Fitting a nanobody to a bacterial peptidyl-prolyl cis-trans isomerase

The site on this bacterial peptidyl-prolyl cis-trans isomerase poses a mixed chemical problem. It combines a cluster of aromatic side chains, a glycine-rich loop that offers mostly backbone, and several charged residues. A binder has to cover the greasy surfaces without leaving polar groups short of partners.

The target sequence is: MSTTPSSELQITDTRTGDGAEARAGQTVTVHYTGWLYQNGQQGAKFDSSRDRNDPFRFPLGAGHVIKGWDEGVAGMKVGGQRTLIIPPDMGYGARGAGGLIPPHATLKFDVELLGVSG

The starting nanobody is: EVQLQASGGGLVQAGGSLRLSCAASRSLSSYSVMGWYRQAPGKQRELVASITGGGTTYYPDSVKGRFAISRDNAENTVYLQMNSLKPEDTAVYYCNTFNFVGRQFWGQGTQVTVSS

Structure prediction before any mutation:
């Protein structure tokens, strides 16, 4: 195994919430926006739940989302916001996805936790 | 949790056509991306077509103009129309889906063999 400087998930809380904490095993509800992250800068937007006005729900810690999300959303509190910089090993890796996420892509997400249940 | 069932492969002569189908076990969201990949013997799996929920398609140059992807949301099915087939299109073809934050889901492959 080899470690590189860019293989680490980066988590920045941009707002700490006042509500319940998201923990593995719960269903969480979020809004998010995702961009490619290239050369230390935000690149093209590839998706946003806000554009659809449709919050996204998923079971946290269950492997239903990329690894960077399962690790990066855990510990958020409802009302909080985080920025996640997700290295390829915790995203879509060397293959990318669907022709829209290129190979070896670093991803940036802004995530707002709207609710937890369970 | 979604299962993908690919079908429609077979043996065809060069210049011929095949249509692959991939049925999903449940409705996919309007923002899911559906795709087809192929893997030839001794090569890595490569994307050959994708389609977003909004209908935007992508094709690599090797198949552009010959392959067409479409989706039928009422039937939870994506199709790959393959025309003007060449021996180098011989591969196992896999369908796939993801929604930009979720893990990818893969179907079992279907063999396409193009004879000269």
């Amino acid at each position: 195994m080899s470690t590189t400087p860019s293989s680490e998930l980066q988590i920045t809380d941009t707002r700490t919430g006042d509500g319940a904490e998201a923990r593995a095993g719960q269903t969480v509800t979020v809004h998010y926006t995702g961009w490619l992250y290239q050369n230390g800068q935000q690149g093209a937007k590839f998706d946003s739940s806000r554009d659809r006005n449709d919050p996204f729900r998923f079971p946290l810690g269950a492997g239903h989302v990329i690894k960077g999300w399962d690790e990066g959303v855990a510990g958020m509190k409802v009302g909080g916001q985080r920025t996640l910089i997700i290295p390829p090993d915790m995203g879509y890796g060397a293959r990318g996805a669907g022709g829209l996420i290129p190979p070896h892509a670093t991803l940036k997400f802004d995530v707002e936790l709207l609710g937890v249940s369970g | 949790e979604v299962q993908l069932q690919a079908s429609g492969g077979g043996l065809v002569q060069a210049g011929g056509s095949l249509r692959l189908s991939c049925a999903a076990s449940r409705s996919l969201s309007s923002y899911s991306v559906m795709g087809w990949y192929r893997q030839a013997p001794g090569k890595q799996r490569e994307l050959v077509a994708s389609i977003t929920g909004g209908g935007t398609t992508y094709y690599p140059d090797s198949v552009k103009g010959r392959f067409a992807i479409s989706r039928d949301n009422a039937e939870n099915t994506v199709y790959l129309q393959m025309n003007s087939l060449k021996p180098e299109d011989t591969a196992v073809y896999y369908c796939n889906t993801f929604n930009f934050v979720g893990r990818q889901f893969w179907g079992q492959g279907t063999q396409v063999t193009v004879s000269s």

Numbering runs sequentially along each chain and follows no antibody scheme. All structures and outcomes are computed rather than measured, with each effect drawn from comparing predicted interfaces. Every round makes one substitution in the binder and compares it with the best design so far.

Q: Can the F105W variant out-bind the starting design?

A: Yes, it is predicted to, and Trp105 is carried forward. Neither the old phenylalanine nor the larger tryptophan makes a steady target contact from this CDR3 position, so the contacts do not explain the gain.

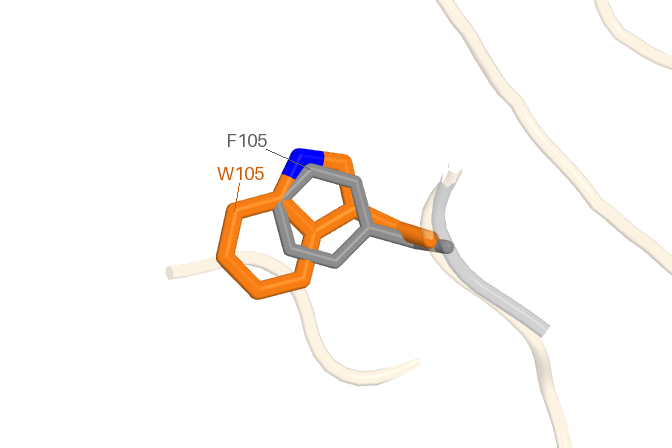
F105W, with no target residue near enough to draw; close-ups show the old side chain in gray, the new one in orange and target residues in blue. Here and below, any dashes link polar atoms that lie close in one sampled model; the text counts only contacts that most of the models share.

Q: Is binding impaired by Y31E?

A: Yes, predicted binding is impaired, so Tyr31 stays. In CDR1, the tyrosine rests against the target's Arg52. Glutamate keeps that contact and adds a salt bridge, but also sits near the target's negative Asp54. Repulsion and the loss of the ring may outweigh the new charge pair.

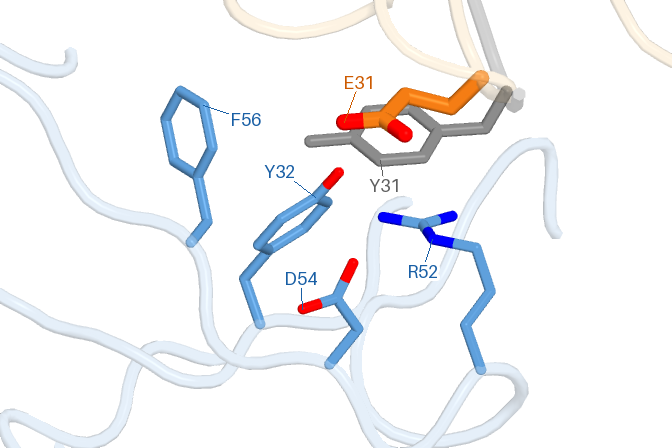
Y31E beside target Tyr32, Arg52, Asp54 and Phe56.

Q: Determine whether the R103G variant retains, exceeds or falls short of the binding of the best design so far.

A: It is predicted to fall far short. The binder's Arg103, in CDR3, lies against target Gly63 and His64 and forms a backbone-to-backbone hydrogen bond with His64. The variant has no reliable modelled pose. Glycine could in principle make the same bond, so lost side-chain packing or a floppier loop is the likelier cause.

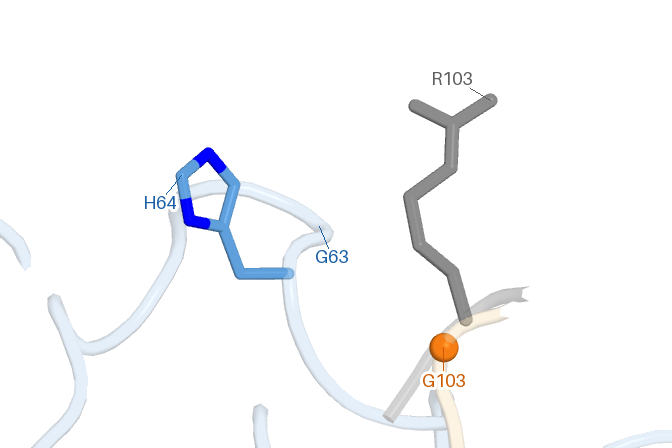
R103G laid onto the earlier design's pose, with target Gly63 and His64.

Q: Does F98I weaken binding?

A: Yes, predicted binding drops sharply. Phe98 in CDR3 packs against the target's Tyr92, Ala97, Gly98 and Ile101, whereas the isoleucine variant cannot be placed with confidence. Isoleucine is also hydrophobic, but its branched shape probably cannot replace a flat ring on this surface.

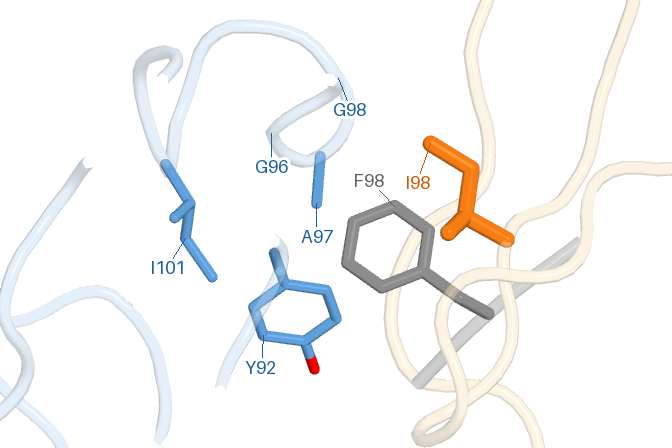
F98I near target Tyr92, Gly96, Ala97, Gly98 and Ile101.

Q: Say we engineered V101L into the binder. Gain, loss or no real change in binding?

A: A large predicted loss. Val101 in CDR3 nestles among the target's aromatic Tyr32, Phe56, Trp69 and Phe109, while its backbone hydrogen-bonds to target Tyr92 and the backbone of Ile66. With leucine, no dependable pose emerges. Its longer reach may push the loop away from those backbone partners.

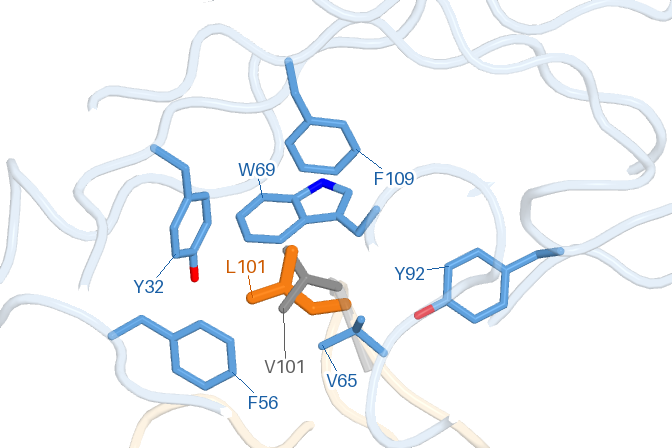
V101L among target Tyr32, Phe56, Val65, Trp69, Tyr92 and Phe109.

Q: Is the V101F variant expected to keep, gain or lose binding to the target?

A: It is expected to lose a great deal. A ring might seem a natural partner for the aromatic pocket around the binder's Val101, yet the modelled pose again becomes uncertain. Together with leucine, this suggests that the pocket has little room beyond a valine.

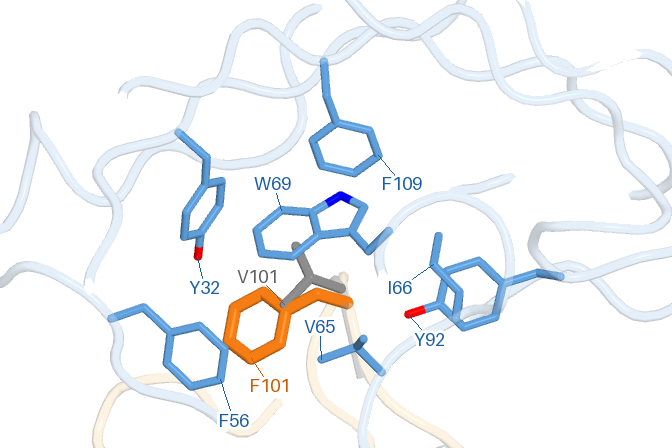
V101F among target Tyr32, Phe56, Ile66, Trp69, Tyr92 and Phe109.

Q: Can the G102P variant out-bind the best design so far?

A: No, it falls far short in the prediction. Gly102 in CDR3 hydrogen-bonds through its backbone to the target's Tyr92, and the proline variant finds no convincing pose. Proline lacks an amide hydrogen and restricts the backbone, either of which could disrupt this arrangement.

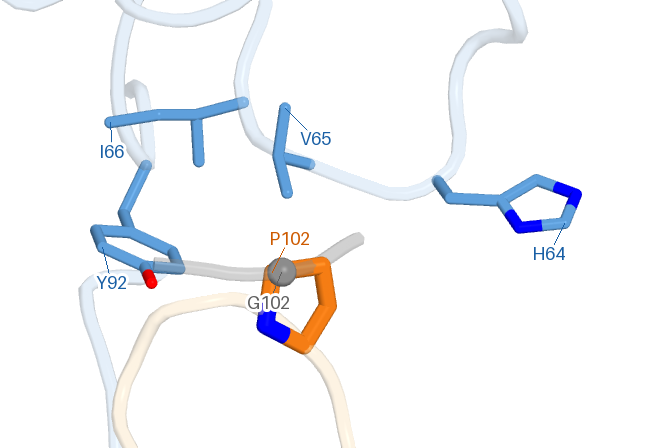
G102P near target His64, Val65, Ile66 and Tyr92.

Q: Is binding impaired by F98Y?

A: Yes, the predicted impairment is severe. Tyrosine adds only a hydroxyl to the binder ring that meets target Tyr92, Ala97, Gly98 and Ile101, yet the complex is no longer modelled confidently. The space may be too tight for that group, or offer it no polar partner.

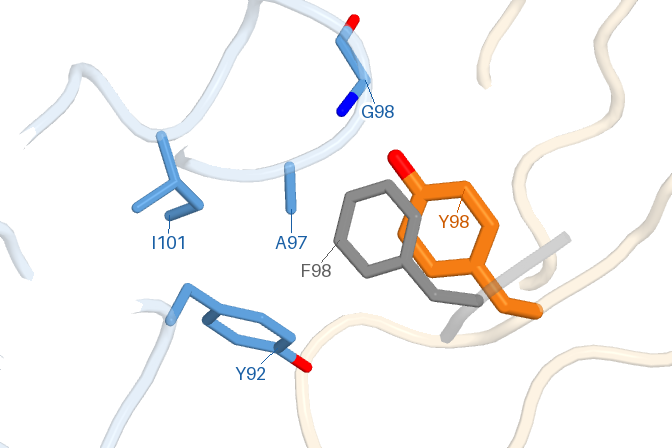
F98Y against target Tyr92, Ala97, Gly98 and Ile101.

Q: Determine whether the Y58K variant retains, exceeds or falls short of the binding of the best design so far.

A: It is predicted to exceed it, and Lys58 is kept alongside Trp105. In CDR2, Tyr58 only grazes the target's Gly98 and Gly99, whereas lysine packs against Gly99 and Leu100. No salt bridge appears, so the benefit plausibly comes from a flexible hydrocarbon stem settling along the target loop.

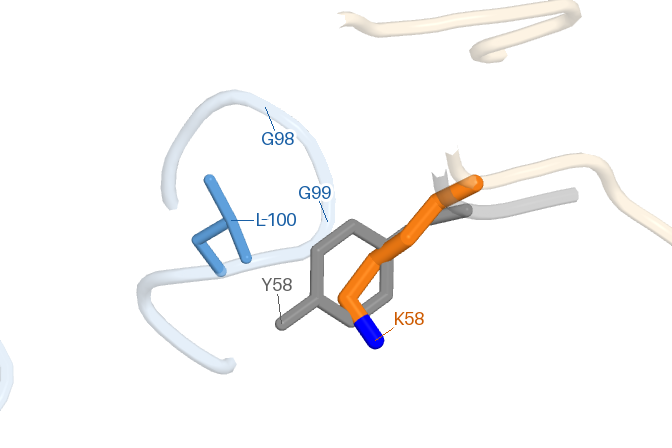
Y58K beside target Gly98, Gly99 and Leu100.

Q: Does F100Y weaken binding?

A: No, predicted binding looks unaffected, and with no gain Phe100 stays. Either ring at this CDR3 position contacts the target's Phe46, Asp47 and Leu100. The hydroxyl seems to be accommodated here, although it picks up no hydrogen bond.

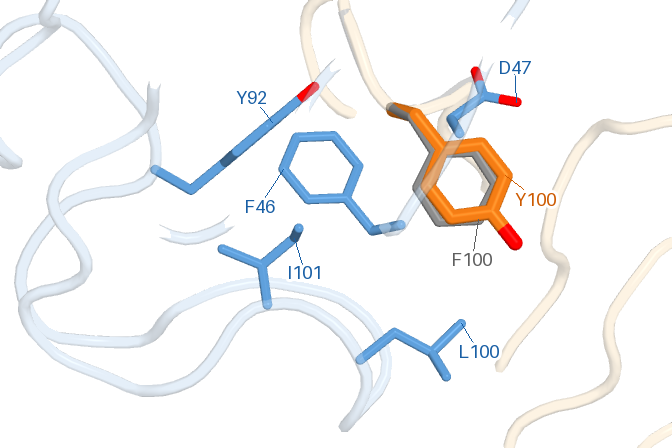
F100Y near target Phe46, Asp47, Tyr92, Leu100 and Ile101.

Q: Say we engineered G102S into the binder. Gain, loss or no real change in binding?

A: A large predicted gain, so Ser102 joins the best design so far. Serine keeps glycine's backbone hydrogen bond to target Tyr92. Elsewhere, the backbone of the binder's Phe100 now bonds to Tyr92, and that of framework Arg45 to target Arg95. Serine makes no new contact itself, so it may work by steadying CDR3 while preserving the amide hydrogen that proline lacks.

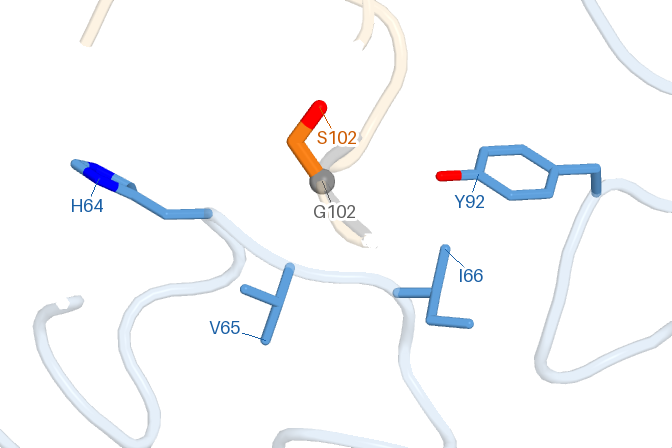
G102S near target His64, Val65, Ile66 and Tyr92.

Q: Is the Q104D variant expected to keep, gain or lose binding to the target?

A: It is expected to lose heavily. Gln104 in CDR3 packs against target Tyr92 and Ala97 and hydrogen-bonds to the backbone of Gly96. Aspartate only brushes Tyr92. The binder's Tyr37 and Trp106 gain contact with target Arg95, while Arg45 loses its bond there. A short, charged side chain probably covers this patch poorly.

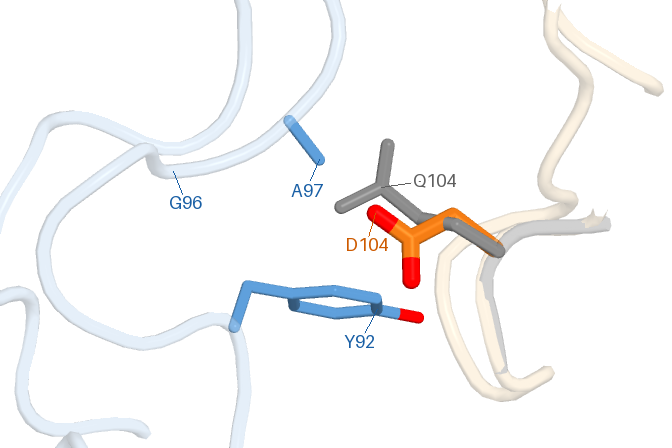
Q104D beside target Tyr92, Gly96 and Ala97.

Q: Can the F100H variant out-bind the best design so far?

A: No, its predicted binding is far weaker. Histidine still touches target Phe46, Asp47 and Leu100, and even hydrogen-bonds to Asp47, but it loses the contact with Ile101 and the backbone bond to Tyr92. The binder's Val33 and Lys58 also let go of target Leu100, and Arg45 loses its bond to Arg95. Since tyrosine is tolerated, the smaller, more polar ring is the likely problem.

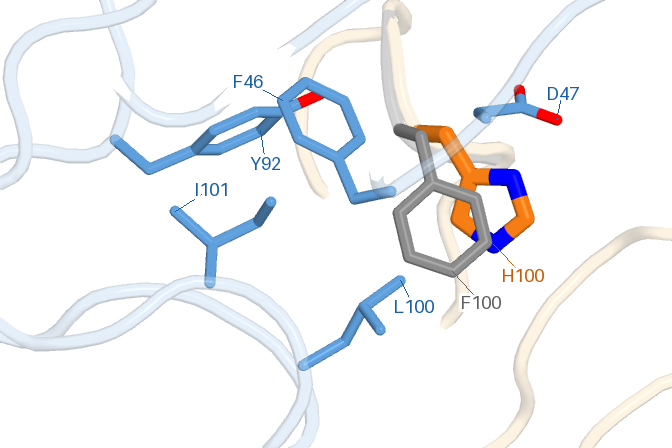
F100H near target Phe46, Asp47, Tyr92, Leu100 and Ile101.

Q: Is binding impaired by F98T?

A: Yes, it is greatly impaired in the prediction, and no trustworthy pose remains. Small, polar threonine is unlikely to cover target Tyr92, Ala97, Gly98 and Ile101 as the binder's Phe98 does. Taken with isoleucine and tyrosine, this points to a need for a flat, wholly nonpolar ring.

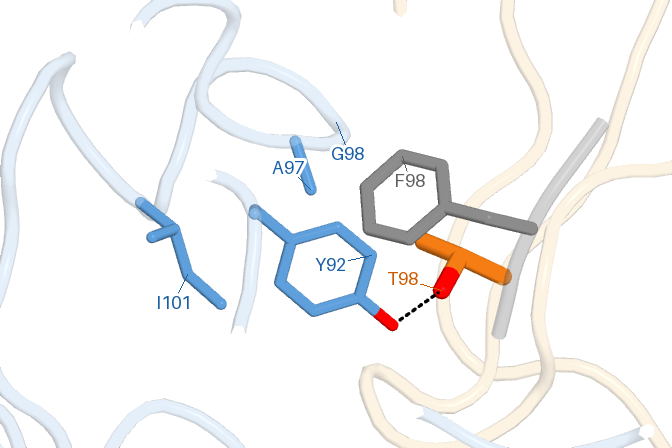
F98T near target Tyr92, Ala97, Gly98 and Ile101.

Q: Determine whether the S102F variant retains, exceeds or falls short of the binding of the best design so far.

A: It is predicted to fall short by a wide margin. Phenylalanine keeps the backbone bond to target Tyr92 and adds packing against Phe56, His64 and Val65, and the binder's Val101 also reaches Val65. However, the binder's Arg103 stops packing against His64, and Arg45 loses its bond to Arg95. The bulky ring may make its contacts by displacing the loop.

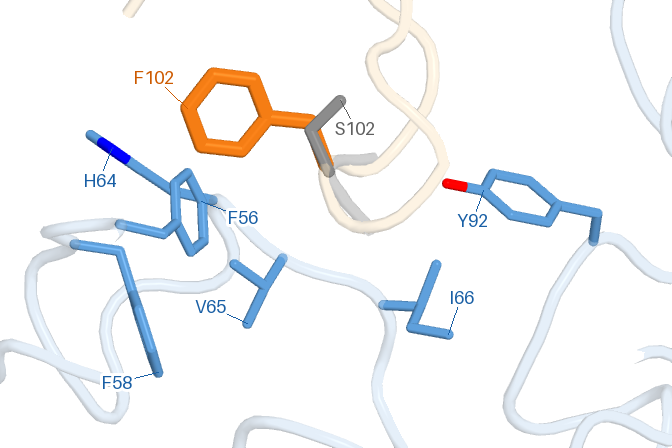
S102F among target Phe56, Phe58, His64, Val65, Ile66 and Tyr92.

Q: Does Q104I weaken binding?

A: No, predicted binding is about the same, and Gln104 stays. Isoleucine preserves the packing against target Tyr92 and Ala97, although the hydrogen bond to Gly96 goes, as does the bond from binder Arg45 to target Arg95. Set beside aspartate, this suggests that covering the patch matters more than either bond.

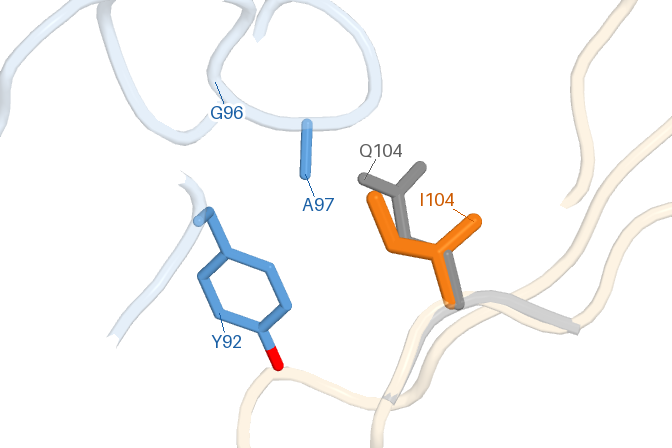
Q104I beside target Tyr92, Gly96 and Ala97.

The best design overall carries F105W, Y58K and G102S, and is predicted to bind far better than the start. Its interface is modelled with confidence, and in it Trp105 rests against the target's His64.

The final sequence is: EVQLQASGGGLVQAGGSLRLSCAASRSLSSYSVMGWYRQAPGKQRELVASITGGGTTKYPDSVKGRFAISRDNAENTVYLQMNSLKPEDTAVYYCNTFNFVSRQWWGQGTQVTVSS

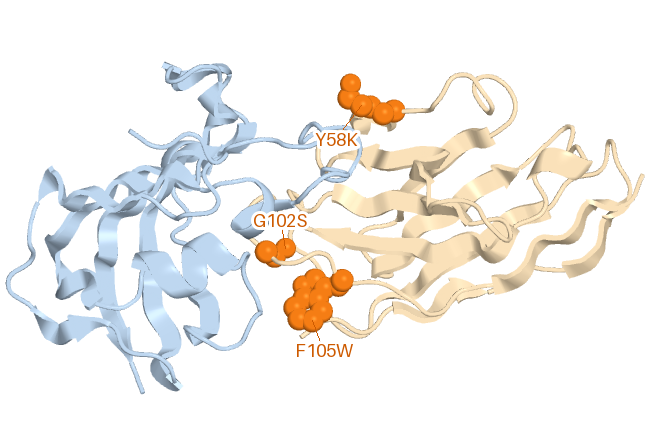
The whole final complex, with the target in pale blue, the binder in pale orange and the side chains that differ from the start as orange spheres.

For this target, the predictions favor an interface carried by CDR3, whose backbone bonds to target His64, Ile66 and Tyr92. On the binder, they favor phenylalanine at 98, phenylalanine or tyrosine at 100, a compact valine at 101 in the aromatic pocket, a small serine at 102 and arginine at 103. Position 104 suits an uncharged side chain that covers target Tyr92 and Ala97. Around this core, they prefer tryptophan at 105, lysine at 58 and tyrosine at 31.

They argue against extra bulk at 101, proline or a large ring at 102, glycine at 103, histidine at 100, any of the tested replacements at 98, and the acidic residues tried at 31 and 104. A new salt bridge, hydrogen bond or packing contact does not ensure a predicted gain when it disturbs the fit around it.